# Mutating a nanobody against Immunity protein 35

Target, Immunity protein 35 from Eubacteriales: MISFEEALEIARQRKEKIDNCTEYENAFVFGFSGDEGYVGGYGHTPVVIRKEDGRVLTMPEFICDGIGKEIRSFDI

Starting nanobody binder, numbered sequentially along the chain: QVQLVESGGGLVQPGGSLRLSCAASRSISGIYLVGWYRQAPGKERESVASHLIDGSAFYADSVKGRFTISRDNAKNTVYLQMNSLKPEDTAVYYCTTMSRGRPRYSWGQGTQVTVSS

Modelled complex:
Amino acid sequence: MISFEEALEIARQRKEKIDNCTEYENAFVFGFSGDEGYVGGYGHTPVVIRKEDGRVLTMPEFICDGIGKEIRSFDI
Amino acid sequence: QVQLVESGGGLVQPGGSLRLSCAASRSISGIYLVGWYRQAPGKERESVASHLIDGSAFYADSVKGRFTISRDNAKNTVYLQMNSLKPEDTAVYYCTTMSRGRPRYSWGQGTQVTVSS
């Protein structure tokens, strides 16, 4: 399993702006509050990091693997 | 956050149909993900159907071809059309949304669907 700090490092390689995290049982999901209401896709989607191995999942992959229970949600 | 209220559940015979509705407390037109999950007794909650803002939809293998998710942005409502229902579909069904900016799920209270003769 990877740590929050390791996951954040991976997420920052994929997404320029991140200001929040929601932790689920099996994943960290990183977002940027400025993306709210944006209708395009590229660069404005959440980054999902699987805890087991640190892989970046697409949202459909995350949905298909199950979300697990929300553990916490916080600002960065 | 968004408050979600499900309706349309009930008791139905195998092979029957139900349409679930989910009323949202605010506009869903900009919401990144809307979806339906279900939880049968003694089982973990599982994804049934999801509809992304880009118009794509995803389904659990067990419901493909039988269930259809849709959203009506004008009515702030998410639907799940369930056809060819089986006893294995018996569960509490939950409506959910996830925003793009802060990707947390919001959950409804659930509606019971029971498929039994």

All structures and binding effects here were computed, not measured, and rest on how a predictive model judged each interface.

## Step 1: Y32K

Binder Tyr32, in CDR1, packed against target Pro46 and Met59. The predicted consequence of Y32K was a large loss of binding. Lysine reached both residues, but probably covered these nonpolar surfaces less well than a ring. The starting design remained the current lead, which only a predicted gain could replace.

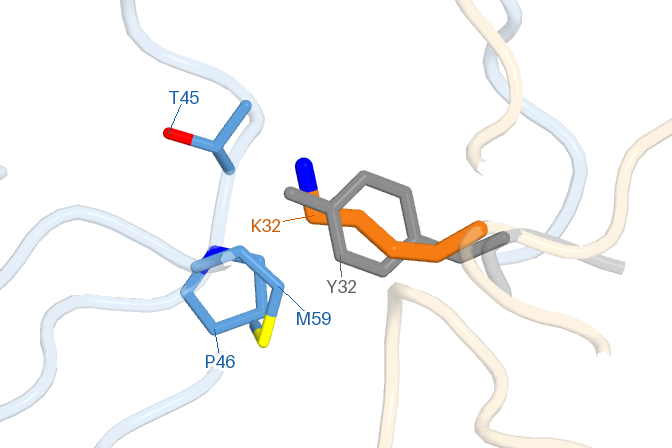
Y32K near target Thr45, Pro46 and Met59, with the old side chain gray, the new one orange and target residues blue. Only one of the repeated predictions is pictured each time, with dashes for its possible hydrogen bonds; the discussion ignores those that don't recur across predictions.

## Step 2: S99K

Binder Ser99, in CDR3, only grazed target Glu36. With S99K, affinity was expected to stay put. Lysine lay against Glu36 without forming a salt bridge, so its charge apparently added little.

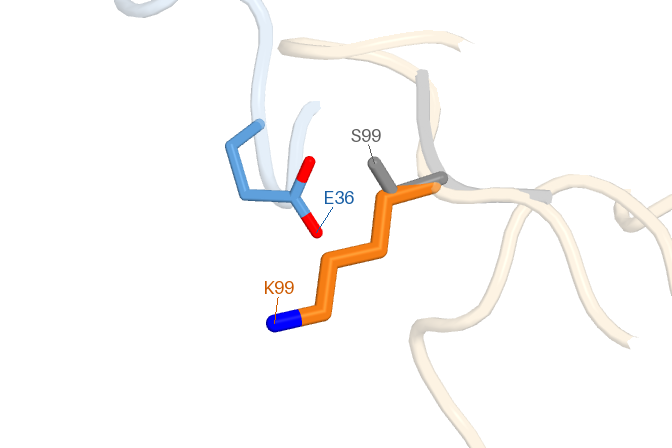
S99K beside target Glu36.

## Step 3: Y32G+F58K

Binder Tyr32 contacted target Pro46 and Met59, while Phe58, in CDR2, rested on target Pro60. Y32G+F58K was a large loss for predicted binding. The complex could not be modelled reliably. Losing two rings plausibly weakened nonpolar packing, but neither mutation could be blamed individually.

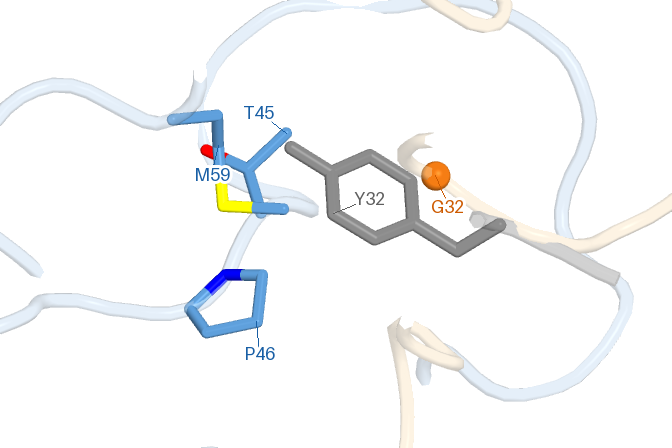
Y32G near target Thr45, Pro46 and Met59.

## Step 4: M98L

Binder Met98, in CDR3, packed against target Phe62. The binder bearing M98L was predicted to stick about as well as the current lead. Leucine kept that contact despite shifts elsewhere, suggesting that either hydrophobic side chain sufficed.

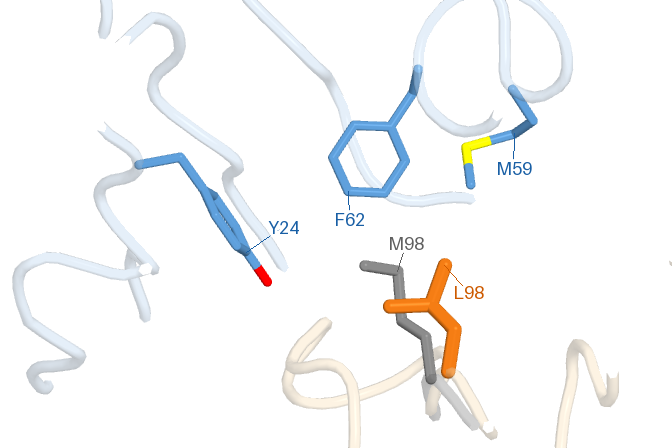
M98L near target Tyr24, Met59 and Phe62.

## Step 5: R100T

Binder Arg100, in CDR3, contacted target Asp35, Tyr38 and His44, hydrogen bonding to the backbone of the last two. The computed effect of R100T on binding was negligible. Threonine kept only the Asp35 contact, implying that arginine's hydrogen bonds brought little net benefit.

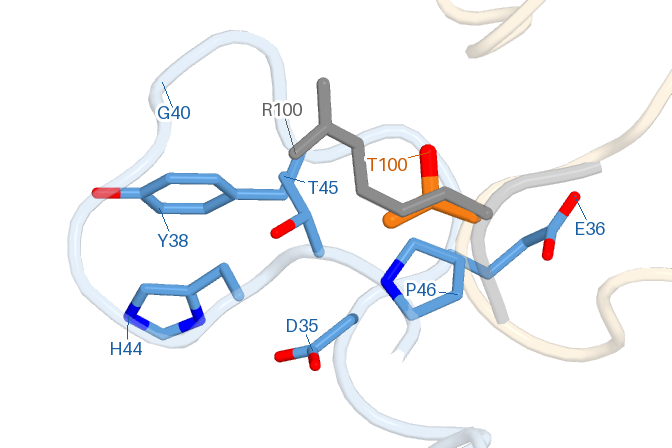
R100T at the target loop carrying Asp35, Tyr38 and His44.

## Step 6: G101K

The backbone of binder Gly101, in CDR3, hydrogen bonded to target Asn20, Glu36 and the Phe32 backbone. Under G101K, predicted affinity held steady. Lysine packed against target Ser33 and Glu36 and formed a salt bridge with the latter. Losses, including the backbone bond to Glu36, may have offset this.

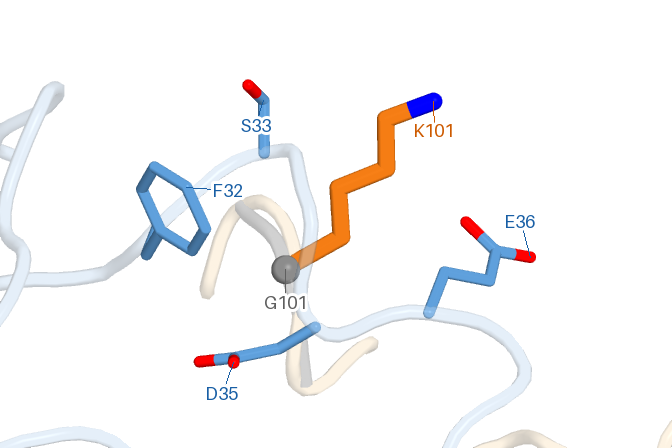
G101K near target Phe32, Ser33, Asp35 and Glu36.

## Step 7: R100A

Binder Arg100 still reached target Asp35, Tyr38 and His44. R100A was a gain for predicted binding and became the current lead. Alanine merely brushed the target, and hydrogen bonds were lost, so contacts did not explain the gain. Confining a long, charged side chain may have been costly, although threonine had brought no such benefit.

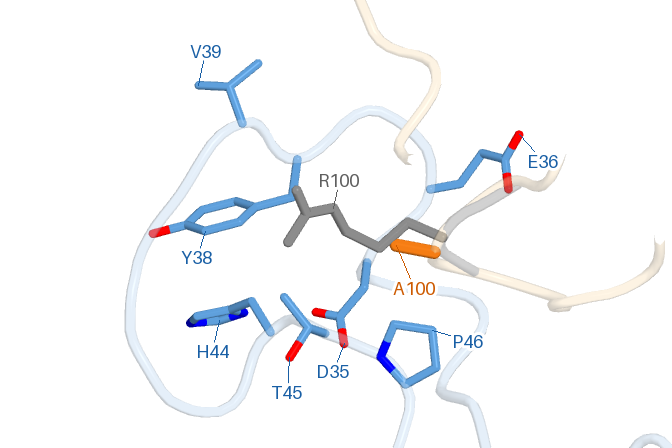
R100A near target Asp35, Tyr38, His44 and Pro46.

## Step 8: R102E

Binder Arg102, in CDR3, packed against target Asn20, hydrogen bonded to Ser73 and formed a salt bridge with Asp75. The binder bearing R102E was predicted to stick less well than the current lead. Glutamate lost these interactions and hardly reached the target, probably because its negative charge disfavored approaching Asp75.

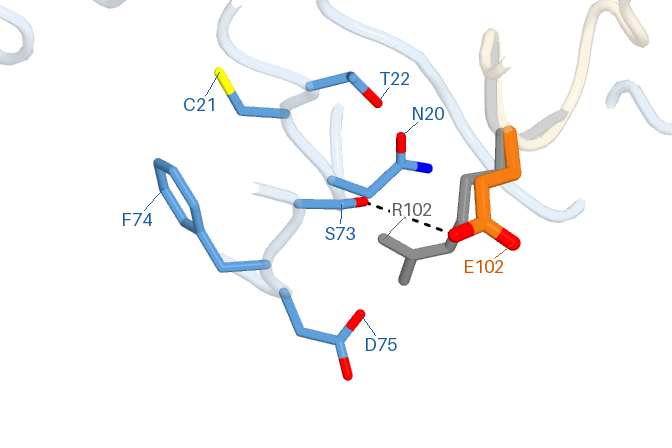
R102E near target Asn20, Ser73 and Asp75.

## Step 9: A100W

Binder Ala100 lightly touched target residues including Asp35, His44 and Pro46. For complex formation, the predicted result of A100W was a loss. Tryptophan made extensive contacts along the target loop from Asp35 to Pro46, but binder Tyr32 lost its packing against target Thr45 and Pro46. The bulky ring may have displaced a more valuable neighbor.

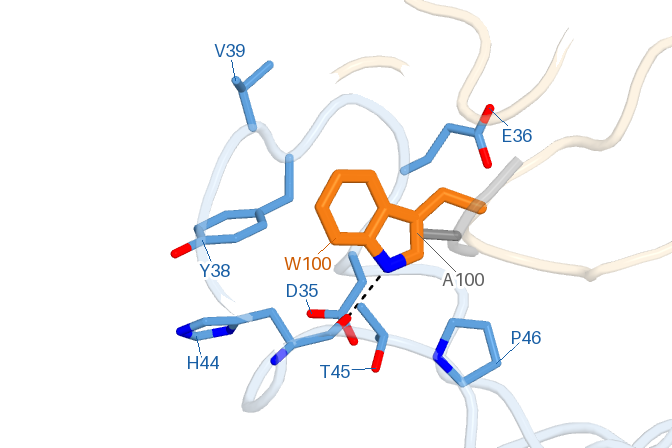
A100W near target Asp35, Tyr38, Val39, His44, Thr45 and Pro46.

## Step 10: G101Y

In the current lead, binder Gly101 made backbone hydrogen bonds to target Asn20 and Phe32. Given G101Y, affinity was expected to change little. Tyrosine kept the Asn20 bond and exchanged the Phe32 bond for packing against target Ser33 and Glu36, apparently an even trade.

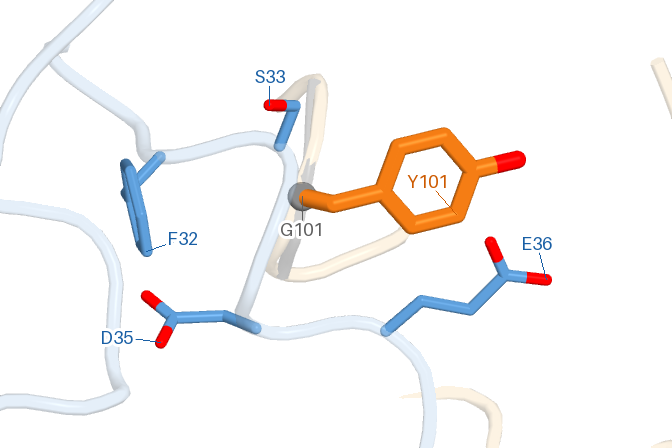
G101Y near target Phe32, Ser33, Asp35 and Glu36.

## Step 11: Y32P+Y105F

Binder Tyr32 covered target Thr45, Pro46 and Met59, while Tyr105, in CDR3, contacted target Tyr24 and Ile67. Y32P+Y105F was a loss for modelled binding. Phenylalanine kept both contacts, whereas proline left Met59 and only skimmed Thr45 and Pro46. That suggested position 32 was responsible, although this step could not separate the mutations.

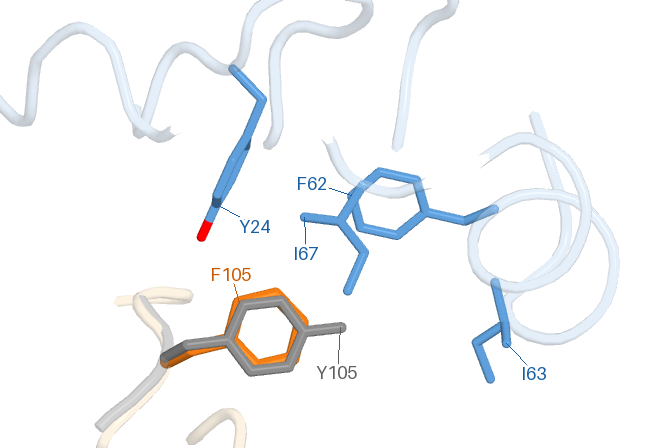
Y105F near target Tyr24, Phe62, Ile63 and Ile67.

## Step 12: R26H+S99R

Binder Arg26, in CDR1, had no stable target contact, and Ser99 now hydrogen bonded to target Glu36. The binder bearing R26H+S99R was expected to stick about as well as the current lead. Histidine also made no lasting contact. Arginine replaced the hydrogen bond with packing against Glu36 and, like lysine earlier, formed no salt bridge.

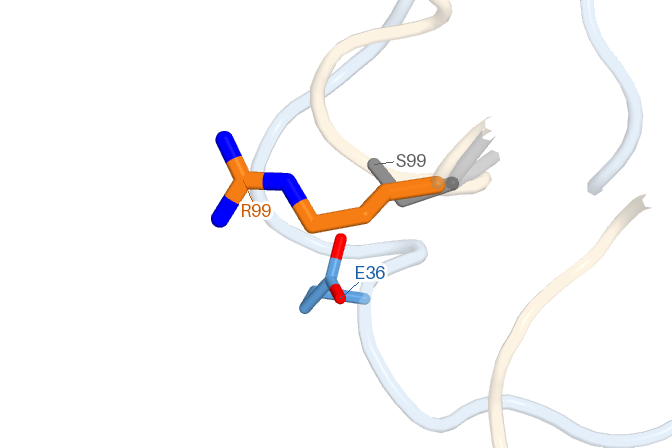
S99R beside target Glu36.

## Step 13: L33F

Binder Leu33, in CDR1, packed against Met59 and Ile63 on a target helix. The computed consequence of L33F was a large drop in binding. Phenylalanine kept Ile63 but lost Met59. Both side chains are hydrophobic, so the rigid ring's shape was the likely problem.

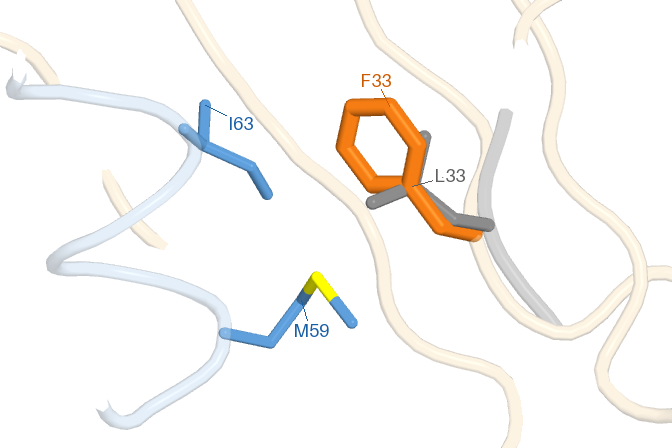
L33F near target Met59 and Ile63.

## Step 14: F58T

Binder Phe58 lay against Pro60, Ile63 and Cys64 on the same target helix. With F58T, affinity was predicted to remain about level. Threonine only grazed Pro60 and Cys64, suggesting that the ring's packing contributed little.

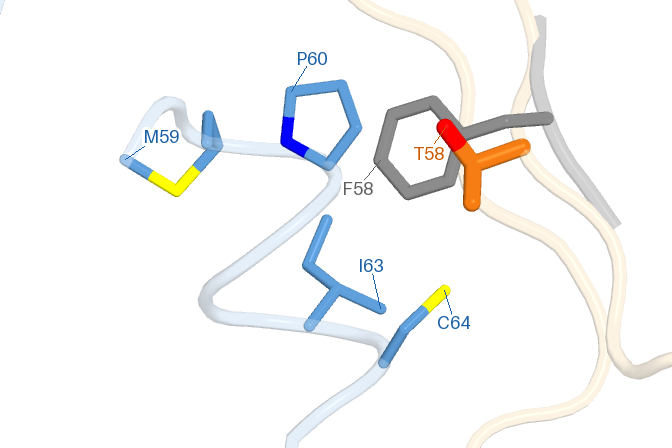
F58T near target Met59, Pro60, Ile63 and Cys64.

## Step 15: Y105F

Binder Tyr105 packed against target Tyr24 and Ile67. Y105F alone was a gain for predicted binding and joined R100A in the current lead. Phenylalanine kept both contacts and added target Ile63, probably because a ring without a hydroxyl suited this hydrophobic patch. This pointed further to Y32P as the liability in step 11.

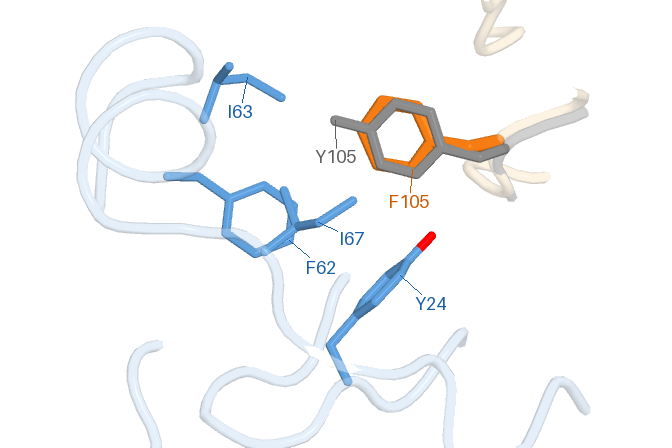
Y105F near target Tyr24, Phe62, Ile63 and Ile67.

## Step 16: F58Y

Binder Phe58 again contacted target Pro60, Ile63 and Cys64. The binder bearing F58Y was modelled as sticking roughly as well as the current lead. Tyrosine kept only Pro60, and binder Leu33 and Phe105 lost target Ile63. As with threonine, packing around position 58 seemed to have some slack.

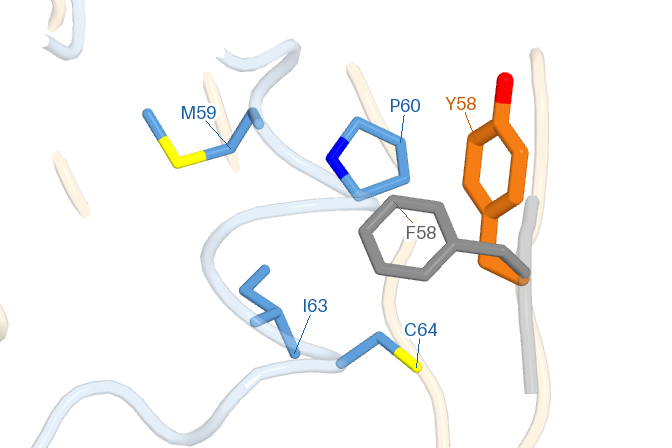
F58Y near target Met59, Pro60, Ile63 and Cys64.

## Step 17: A100L+G101S

Binder Ala100 contacted target Asp35, and the Gly101 backbone bonded to target Asn20 and Phe32. The predicted result of A100L+G101S was a gain in binding, and both mutations entered the current lead. Leucine added packing against target Tyr38 and Pro46. Serine lost the Phe32 bond but contacted target Ser33 and hydrogen bonded to Glu36 through both backbone and side chain. Binder Pro103 and Phe105 gained backbone bonds to target Thr22 and Tyr24, respectively, though Pro103 lost its own to Tyr24. Either mutation, or both, could explain the gain.

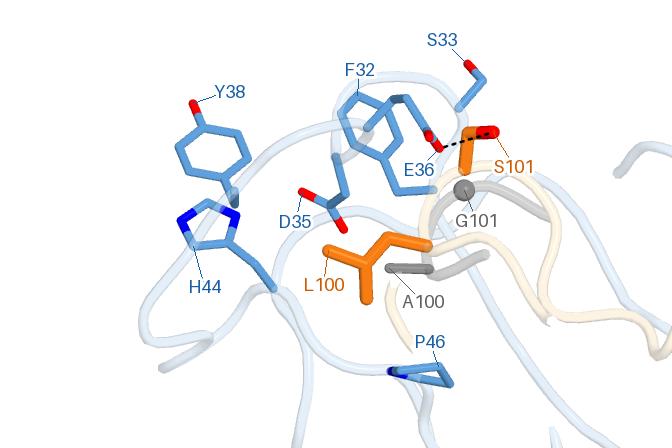
A100L+G101S near target Ser33, Asp35, Glu36, Tyr38 and Pro46.

## Step 18: S101V

Binder Ser101 hydrogen bonded to target Asn20 and Glu36 and packed against Ser33. Under S101V, affinity was expected to decrease, so serine stayed. Valine packed more widely and regained the backbone bond to target Phe32, but lost both hydrogen bonds to Glu36. A branched, nonpolar side chain probably suited this acidic loop less well than a small hydroxyl.

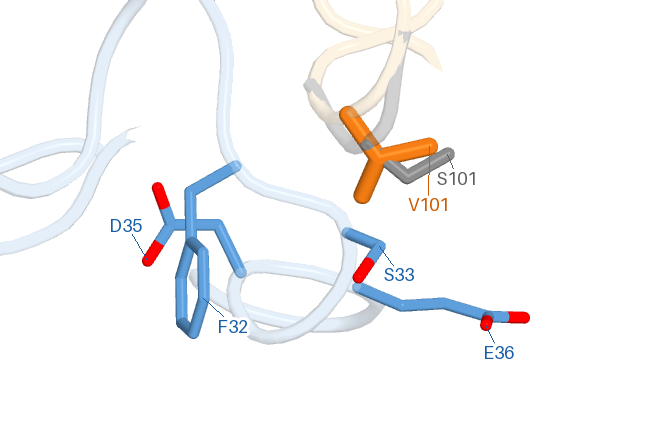
S101V near target Phe32, Ser33, Asp35 and Glu36.

## The final design

The best design came from step 17. It carried R100L+G101S+Y105F relative to the start, had a confidently modelled interface and was predicted to bind far better.

Final sequence: QVQLVESGGGLVQPGGSLRLSCAASRSISGIYLVGWYRQAPGKERESVASHLIDGSAFYADSVKGRFTISRDNAKNTVYLQMNSLKPEDTAVYYCTTMSLSRPRFSWGQGTQVTVSS

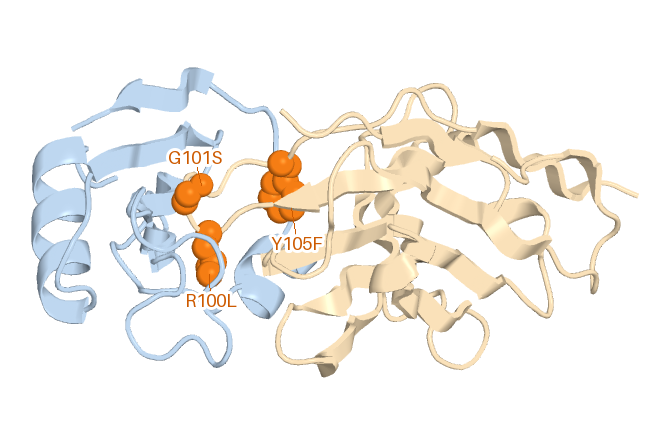
The final complex, with the target pale blue, the binder pale orange and side chains that differ from the start as orange spheres.

## What this target wants from a binder

The predictions favored hydrophobic side chains of particular shapes: binder Tyr32 over target Pro46 and Met59, Leu33 against Met59, and Phe105 among target Tyr24, Ile63 and Ile67. They also favored a positive charge at binder position 102, facing target Asp75. Binder Pro103 packed against target Val29, Gly31 and Pro46, and Arg104 paired with target Glu70, but neither was varied.

At the target's Asp35 and Glu36 loop, the predictions preferred alanine at binder position 100 or, better still, leucine there together with serine at 101. Binder positions 58, 98 and 99 tolerated the single mutations tried.

The predictions argued against replacing binder Tyr32 or placing phenylalanine at 33, tryptophan at 100, valine in place of Ser101, or glutamate at 102. Additional contacts alone did not ensure better predicted binding.